Engineer: A tyrosine on a helix marks our site on the FKBP-type PPIase domain of trigger factor from Chlorobium phaeobacteroides. The binder is an antibody Fv.

The target is: TDTVIGDVEKLDAAGEPEEGGKTENHHFNLEYLPEDNPFRISLEGAKAGETVNVATTQKDPNTPVVSYRITVKEVKRLELP

The starting design is: VH: QVQLQESGPGLVKPSETLSLTCTVSGFSETLQTIHWVRQAPGKGLEWLGVILKSGKTYYNTPFTSRLTISVDTSKNQFSLKLSSVTAADTAVYYCARDKDLSLDHWGQGTLVTVSS VL: EIVLTQSPDFQSVTPKEKVTITCRASQSVFDNLHWYQQKPDQSPKLLIKHASQLASGIPSRFSGSGSGTDFTLTINSLEAEDAATYYCQQSFLYPFTFGQGTKLEIK

Modelled complex:
Amino acid sequence: TDTVIGDVEKLDAAGEPEEGGKTENHHFNLEYLPEDNPFRISLEGAKAGETVNVATTQKDPNTPVVSYRITVKEVKRLELP
Amino acid sequence: QVQLQESGPGLVKPSETLSLTCTVSGFSETLQTIHWVRQAPGKGLEWLGVILKSGKTYYNTPFTSRLTISVDTSKNQFSLKLSSVTAADTAVYYCARDKDLSLDHWGQGTLVTVSS
Amino acid sequence: EIVLTQSPDFQSVTPKEKVTITCRASQSVFDNLHWYQQKPDQSPKLLIKHASQLASGIPSRFSGSGSGTDFTLTINSLEAEDAATYYCQQSFLYPFTFGQGTKLEIK
Repeated sequence: TDTVIGDVEKLDAAGEPEEGGKTENHHFNLEYLPEDNPFRISLEGAKAGETVNVATTQKDPNTPVVSYRITVKEVKRLELP
Repeated sequence: QVQLQESGPGLVKPSETLSLTCTVSGFSETLQTIHWVRQAPGKGLEWLGVILKSGKTYYNTPFTSRLTISVDTSKNQFSLKLSSVTAADTAVYYCARDKDLSLDHWGQGTLVTVSS
Repeated sequence: EIVLTQSPDFQSVTPKEKVTITCRASQSVFDNLHWYQQKPDQSPKLLIKHASQLASGIPSRFSGSGSGTDFTLTINSLEAEDAATYYCQQSFLYPFTFGQGTKLEIK
């Protein structure tokens, strides 16, 4: 299971990054993310240099979907003997 | 109609194994993701672990050597076993159903006292 | 492990007033933050899921806001039955964790 390191930007309704909504070099340890976590689903298989969009699943039609854009900087794979 | 119900002995001796069952009924889905949470008297909630629909388990770090969570899918019964108990394991134990990463249904809880 | 810190630990409040409870996470949980109400001798009850979505059957005087590391539960006009302990909980990363709780009493 991979660790993905990337910059995460929260997006507004128009799909543009929100001011102050950026987190740089966030470490996603995919093994510890729940299997139905949208970040795990979207980041499995990602490669350095890719941009990945992650949206929360809309559960209530009156609740807006929150979207994030992740710029993948590094993918680390730990292989154990 | 939807129910989770914990059951098991209310008193367990130190060094023995605490064993509880959670019986789940009334959900339309046949497979469930079930978490176990405990609360020592007068204290906050402590997450113990989860069993996923696939049967995979995750345990909170202090319990990895003592805790086993399992399921009998034919009976829709979930089990918790905590070995080598001490007085610090005295708590109300809850099972709870995971839907979309939130715990939307909880059992009534069962008090387990660890005492000589 | 993600530590959730609630503020305040205790609050005594006059009915019909607005109550605000905060939860701060030691790292971003994005919107994977939930709120539970627990009355004395009862099981916890889900109030708010995914930071801001009202759970089924919960009165509209309850609301949640925030994302990332800073979250707020608001009770807009406090009622006597709202006396309880409130917990935040994150589900972004195993192990799941709870805040230490905020006990709310009625003056």

Analyst: All structures and binding outcomes here come from computation rather than measurement. Each round edits the template, meaning the best design so far, and is compared with it. Numbering runs sequentially along each chain and follows no antibody scheme.

Engineer: What does light p.Tyr94Met do in CDR-L3?

Analyst: It makes a far poorer predicted binder. Light Tyr94 rests against target Pro34 and shares a backbone-to-backbone hydrogen bond with target Tyr32. The methionine variant has no reliable pose, but aromatic rings sit well against proline, so losing the ring may be the cost.

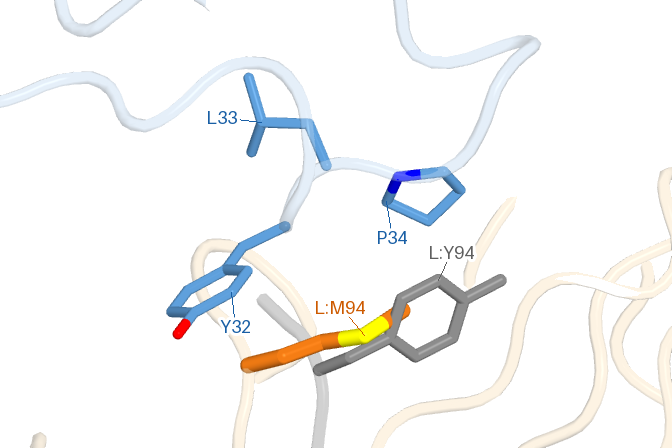
Light p.Tyr94Met, with the old side chain gray, the new one orange, and target Tyr32, Leu33 and Pro34 blue. Dashes in these pictures mark polar contacts in a single prediction; the description keeps to bonds found in a majority of the models.

Engineer: And heavy p.Asp100Gly, in CDR-H3?

Analyst: That is expected to be a weaker binder. Heavy Asp100 lies near the like-charged target Asp36, but touches target Lys59 and forms a salt bridge with it. The variant's placement is uncertain. Losing the bridge, or loosening the loop, plausibly outweighs any relief from repulsion.

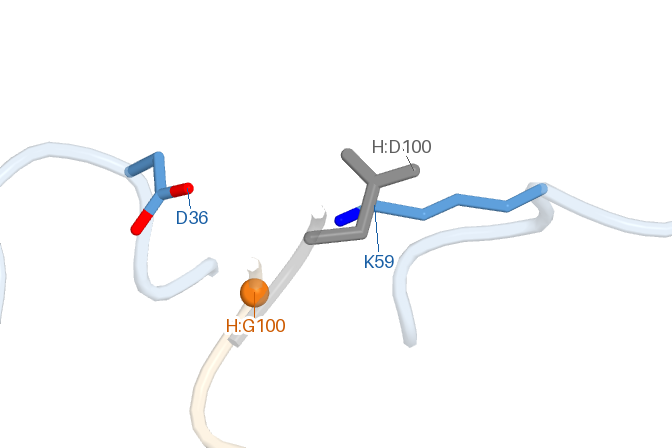
Heavy p.Asp100Gly beside target Asp36 and Lys59.

Engineer: How about light p.Phe30Trp, in CDR-L1?

Analyst: It is a much poorer predicted binder. Light Phe30 nestles among target Val8, His26, Phe28, Phe39 and Tyr68, a largely aromatic, hydrophobic patch. Tryptophan may be too bulky, though there is no dependable structure to show it.

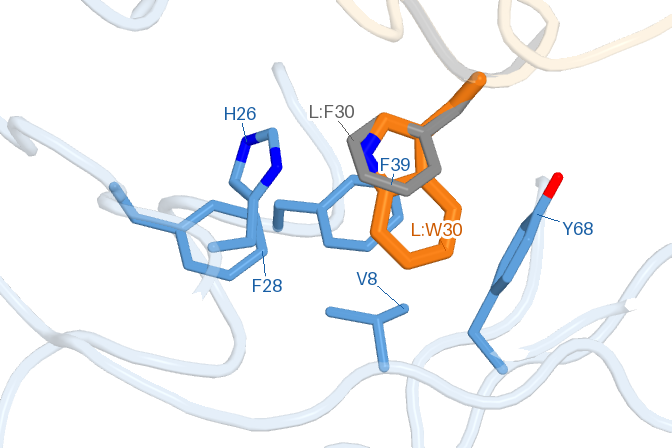
Light p.Phe30Trp laid onto the earlier design's pose, with target Val8, His26, Phe28, Phe39 and Tyr68.

Engineer: What comes of light p.Gln53Thr, in CDR-L2?

Analyst: Predicted binding is about the same, so the starting design remains the template. Glutamine leans on target Thr63, whereas threonine hydrogen-bonds to it, apparently an even trade.

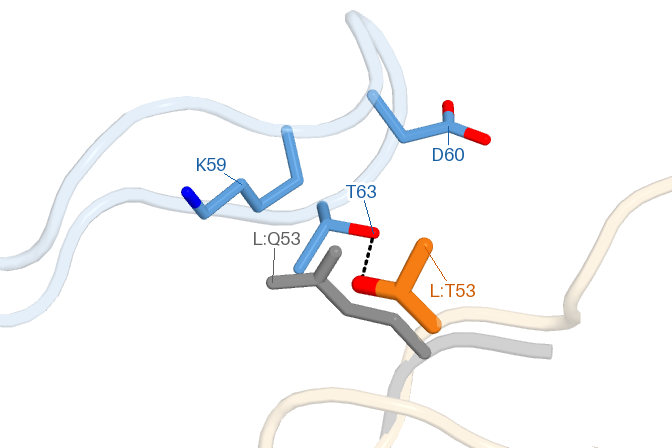
Light p.Gln53Thr near target Lys59, Asp60 and Thr63.

Engineer: And light p.Leu93Glu, in CDR-L3?

Analyst: This is a better predicted binder and becomes the template. Leucine lies against target Tyr32 and Leu33, while glutamate only grazes those two and Pro34. The contacts don't explain the gain, though a polar group might suit a partly exposed position.

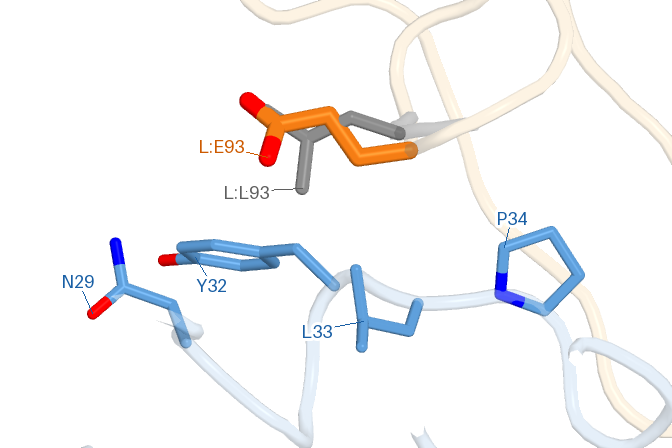
Light p.Leu93Glu with target Asn29, Tyr32, Leu33 and Pro34.

Engineer: What about light p.His50Trp, in CDR-L2?

Analyst: It is expected to be a stronger binder, and the edit is kept. Histidine has no steady contact, whereas tryptophan brushes target Thr57 and Gln58. Meanwhile, heavy Asp100 stops packing against target Lys59. The larger ring may cover this target loop better, but such light contacts are thin evidence.

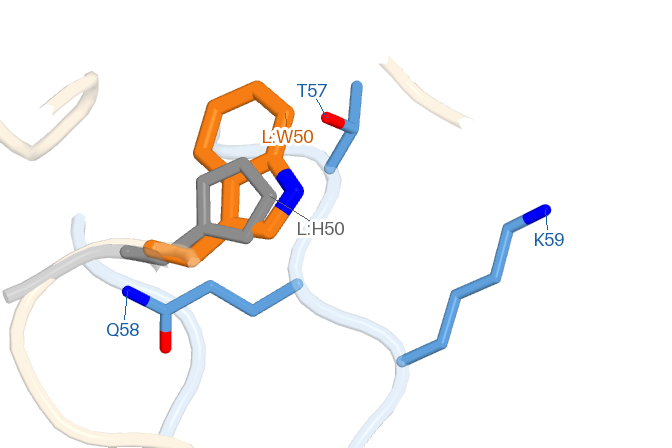
Light p.His50Trp beside target Thr57, Gln58 and Lys59.

Engineer: How does light p.Phe30Trp fare on this template?

Analyst: Again it is a far poorer predicted binder. Tryptophan meets the same target residues as phenylalanine: Val8, His26, Phe28, Phe39 and Tyr68. No partner is lost, so I infer that the bigger ring fits awkwardly among them.

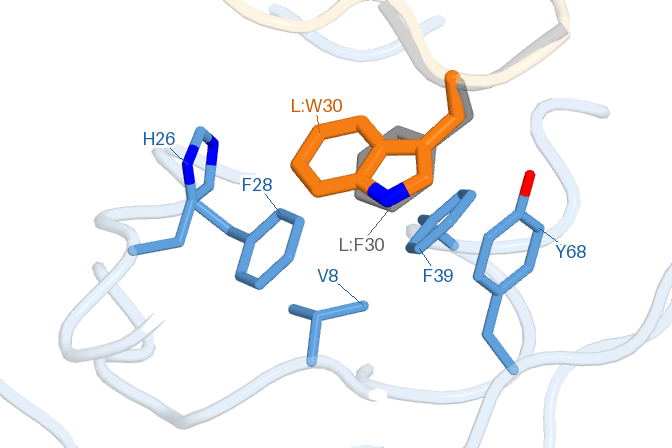
Light p.Phe30Trp among target Val8, His26, Phe28, Phe39 and Tyr68.

Engineer: And light p.Phe30Val?

Analyst: Expect a much weaker binder. Valine keeps target Phe39 and Tyr68 but loses Val8, His26 and Phe28, so it seems too short to span the patch. Light Trp50 gains contact with target Lys59, without making up the difference.

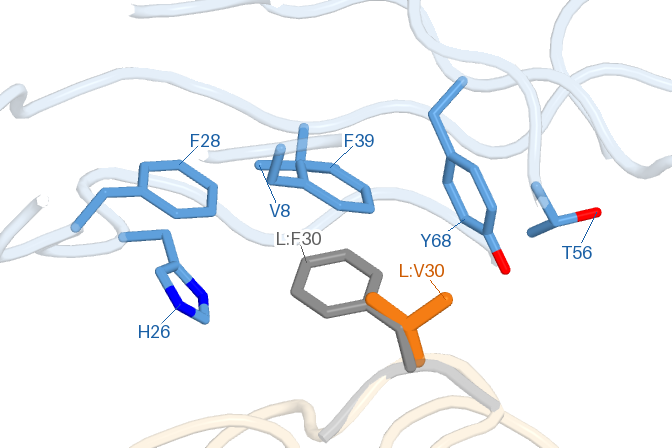
Light p.Phe30Val with target Val8, His26, Phe28, Phe39, Thr56 and Tyr68.

Engineer: What about light p.Phe30Leu?

Analyst: That too is a far poorer predicted binder, and it cannot be placed with confidence. With a larger ring and two aliphatic side chains all falling short, the patch appears to favor phenylalanine's size and flat shape over hydrophobicity alone.

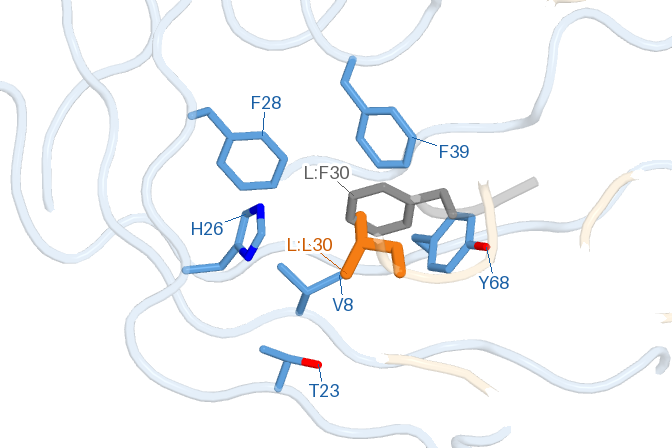
Light p.Phe30Leu with target Val8, Thr23, His26, Phe28, Phe39 and Tyr68.

Engineer: How does the round with light p.Gln53Val go?

Analyst: It yields a better predicted binder, which becomes the template. Glutamine by now only skims target Gln58, Lys59, Asp60 and Thr63. Valine settles against target Asp60, and light Trp50 gains packing with target Lys59. A compact nonpolar neighbor may help seat the tryptophan. The similarly shaped threonine makes no difference earlier, but it is polar and is paired with light His50.

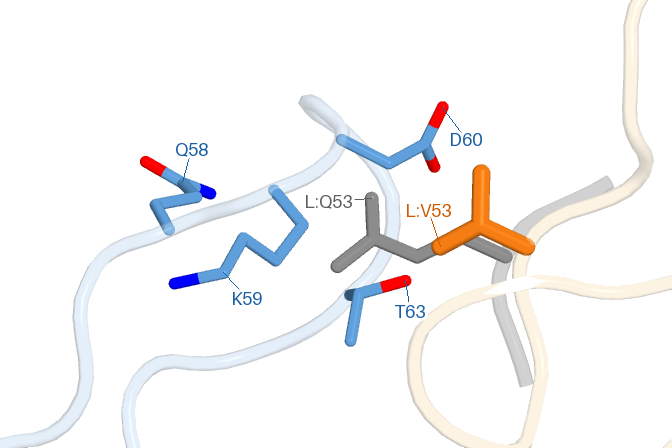
Light p.Gln53Val near target Gln58, Lys59, Asp60 and Thr63.

Engineer: And light p.Ser91Tyr, in CDR-L3?

Analyst: It is expected to be a far weaker binder. Both side chains make only glancing contact with target Pro34, so the contacts offer no explanation. Tyrosine might crowd the antibody's own loops.

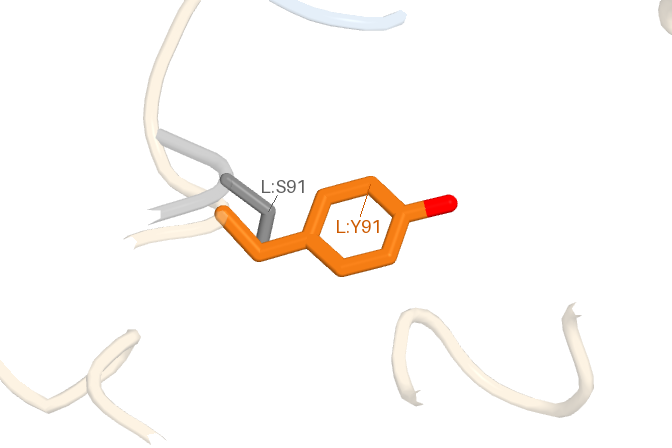
Light p.Ser91Tyr, with no target residue close enough to be drawn.

Engineer: What does light p.Glu93Asp do?

Analyst: It gives a much poorer predicted binder. Glutamate lightly touches target Asn29, Tyr32, Leu33 and Pro34, while aspartate grazes just Tyr32 and Leu33. Light Val53 also picks up target Thr63. These small shifts hardly explain the drop, but negative charge alone is evidently insufficient. Glutamate's reach, or its effect on loop shape, may matter.

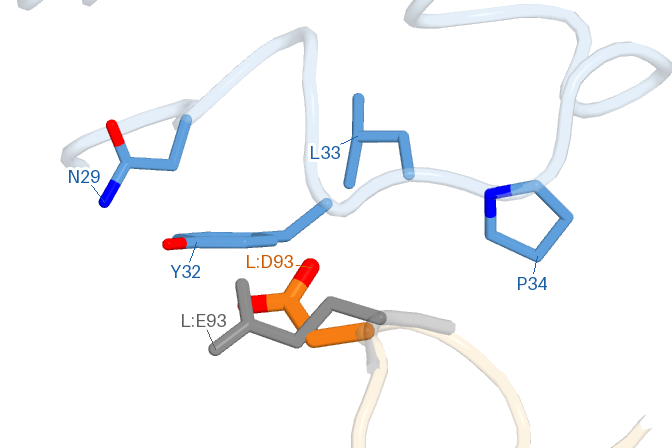
Light p.Glu93Asp with target Asn29, Tyr32, Leu33 and Pro34.

Engineer: And light p.Trp50His?

Analyst: The reversal is expected to be a far weaker binder. Tryptophan lies against target Lys59, which histidine scarcely reaches, and a new contact between heavy Leu101 and target Asp36 doesn't compensate. A broad indole ring suits lysine's long chain and positive charge, which may explain the preference.

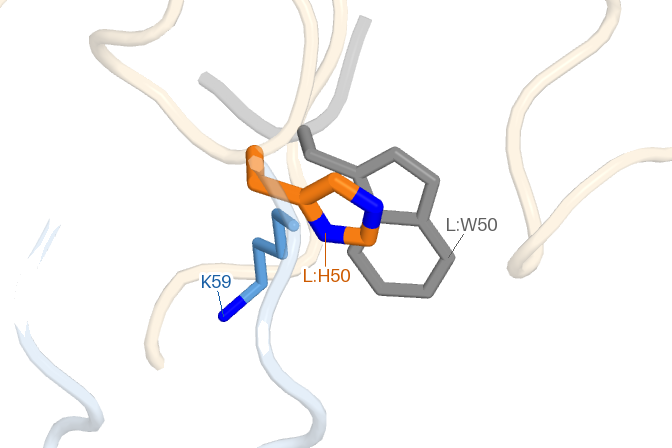
Light p.Trp50His beside target Lys59.

Engineer: How about light p.Phe92Trp, in CDR-L3?

Analyst: Predicted binding is essentially unchanged, and the template keeps phenylalanine. Both rings contact target Phe28, Leu33, Asn37 and Phe39. The backbone hydrogen bond to target Asn37 drops out, while light Glu93 gains packing with target Tyr32. This part of the patch seems to have room for either ring.

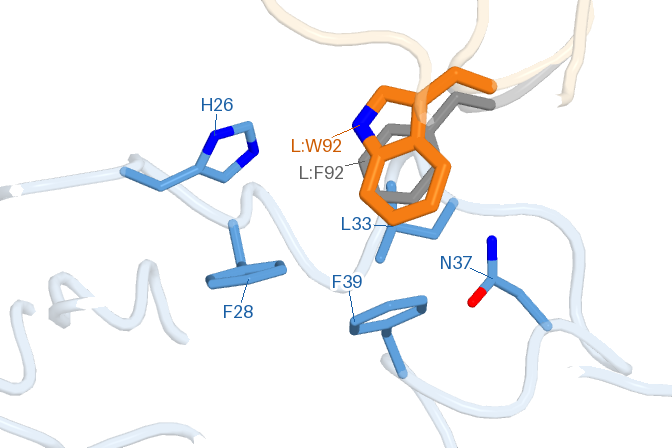
Light p.Phe92Trp among target His26, Phe28, Leu33, Asn37 and Phe39.

Engineer: What comes of light p.Ser28Leu, in CDR-L1?

Analyst: It is a better predicted binder and is carried forward. Serine merely brushes target His26, whereas leucine presses against target Val8, Thr23 and His26. Light Phe30 gives up target His26, and light Asp31 gains target Thr56. Leucine probably extends the nonpolar cover to the edge of the patch.

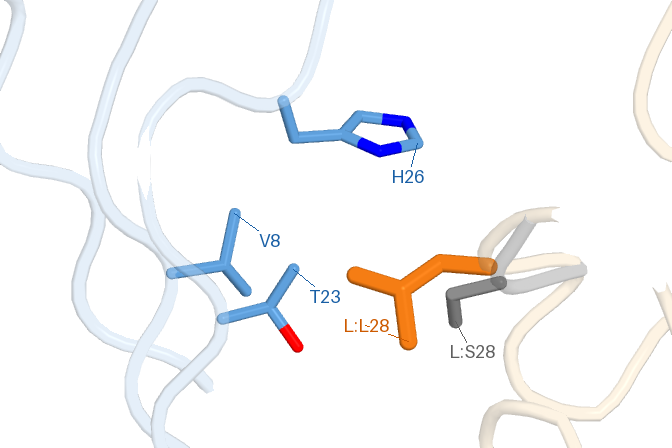
Light p.Ser28Leu with target Val8, Thr23 and His26.

Engineer: And light p.Tyr94Asn?

Analyst: That is expected to be a much weaker binder. Asparagine retains both the backbone hydrogen bond and the packing with target Tyr32, but loses target Pro34. Together with the methionine result, this suggests that the ring against the proline is what counts.

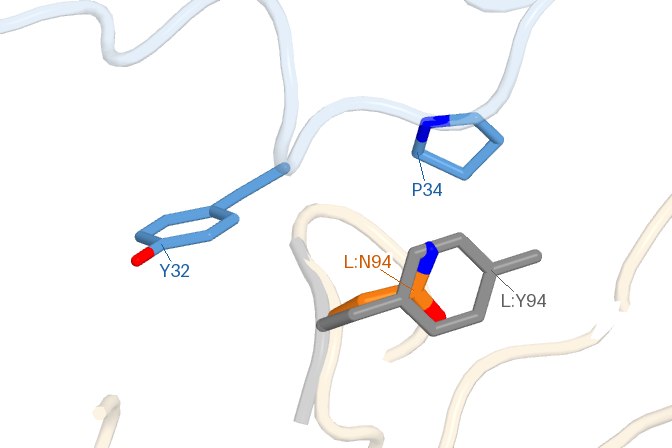
Light p.Tyr94Asn beside target Tyr32 and Pro34.

Engineer: Which design comes out best overall?

Analyst: The one carrying light p.Ser28Leu/p.His50Trp/p.Gln53Val/p.Leu93Glu. It is a far better predicted binder than the start, and its interface is modelled with confidence.

Its sequence is: VH: QVQLQESGPGLVKPSETLSLTCTVSGFSETLQTIHWVRQAPGKGLEWLGVILKSGKTYYNTPFTSRLTISVDTSKNQFSLKLSSVTAADTAVYYCARDKDLSLDHWGQGTLVTVSS VL: EIVLTQSPDFQSVTPKEKVTITCRASQLVFDNLHWYQQKPDQSPKLLIKWASVLASGIPSRFSGSGSGTDFTLTINSLEAEDAATYYCQQSFEYPFTFGQGTKLEIK

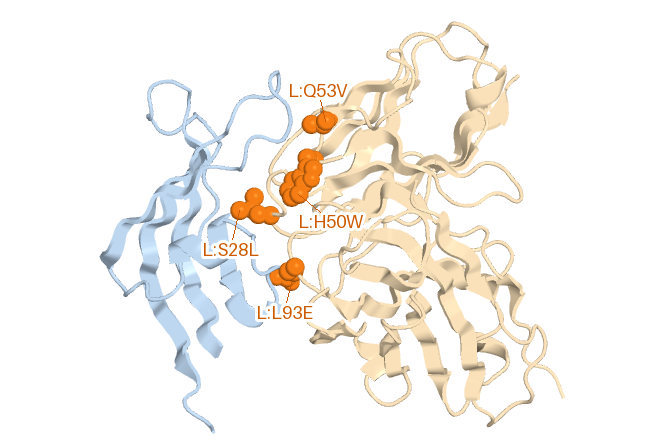
The whole final complex, with the target pale blue, the binder pale orange, and side chains that differ from the start as orange spheres.

Engineer: So what does this target want from a binder?

Analyst: The predictions favor an interface carried mostly by the light chain. Over the hydrophobic patch around target Phe28 and Phe39, they favor phenylalanine at light 30, phenylalanine or tryptophan at light 92, and leucine at light 28 on the rim. By target Tyr32 and Pro34, they prefer tyrosine at light 94 and glutamate at light 93. Along the target loop holding Lys59 and Asp60, they prefer tryptophan at light 50 with valine at light 53.

Other modelled contacts go untested by any edit: heavy Tyr58 with target Glu31 and Tyr32, heavy Leu101 and light Phe96 with target Pro34, light Asp31 with target Thr56, and light Ser67 with target Lys10.

The predictions argue against resizing light Phe30, removing the ring of light Tyr94, shortening light Glu93, returning light Trp50 to histidine, or putting a bulky tyrosine at light 91. They also disfavor glycine at heavy 100, although that comparison rests on the starting design, whose salt bridge is absent from the final interface.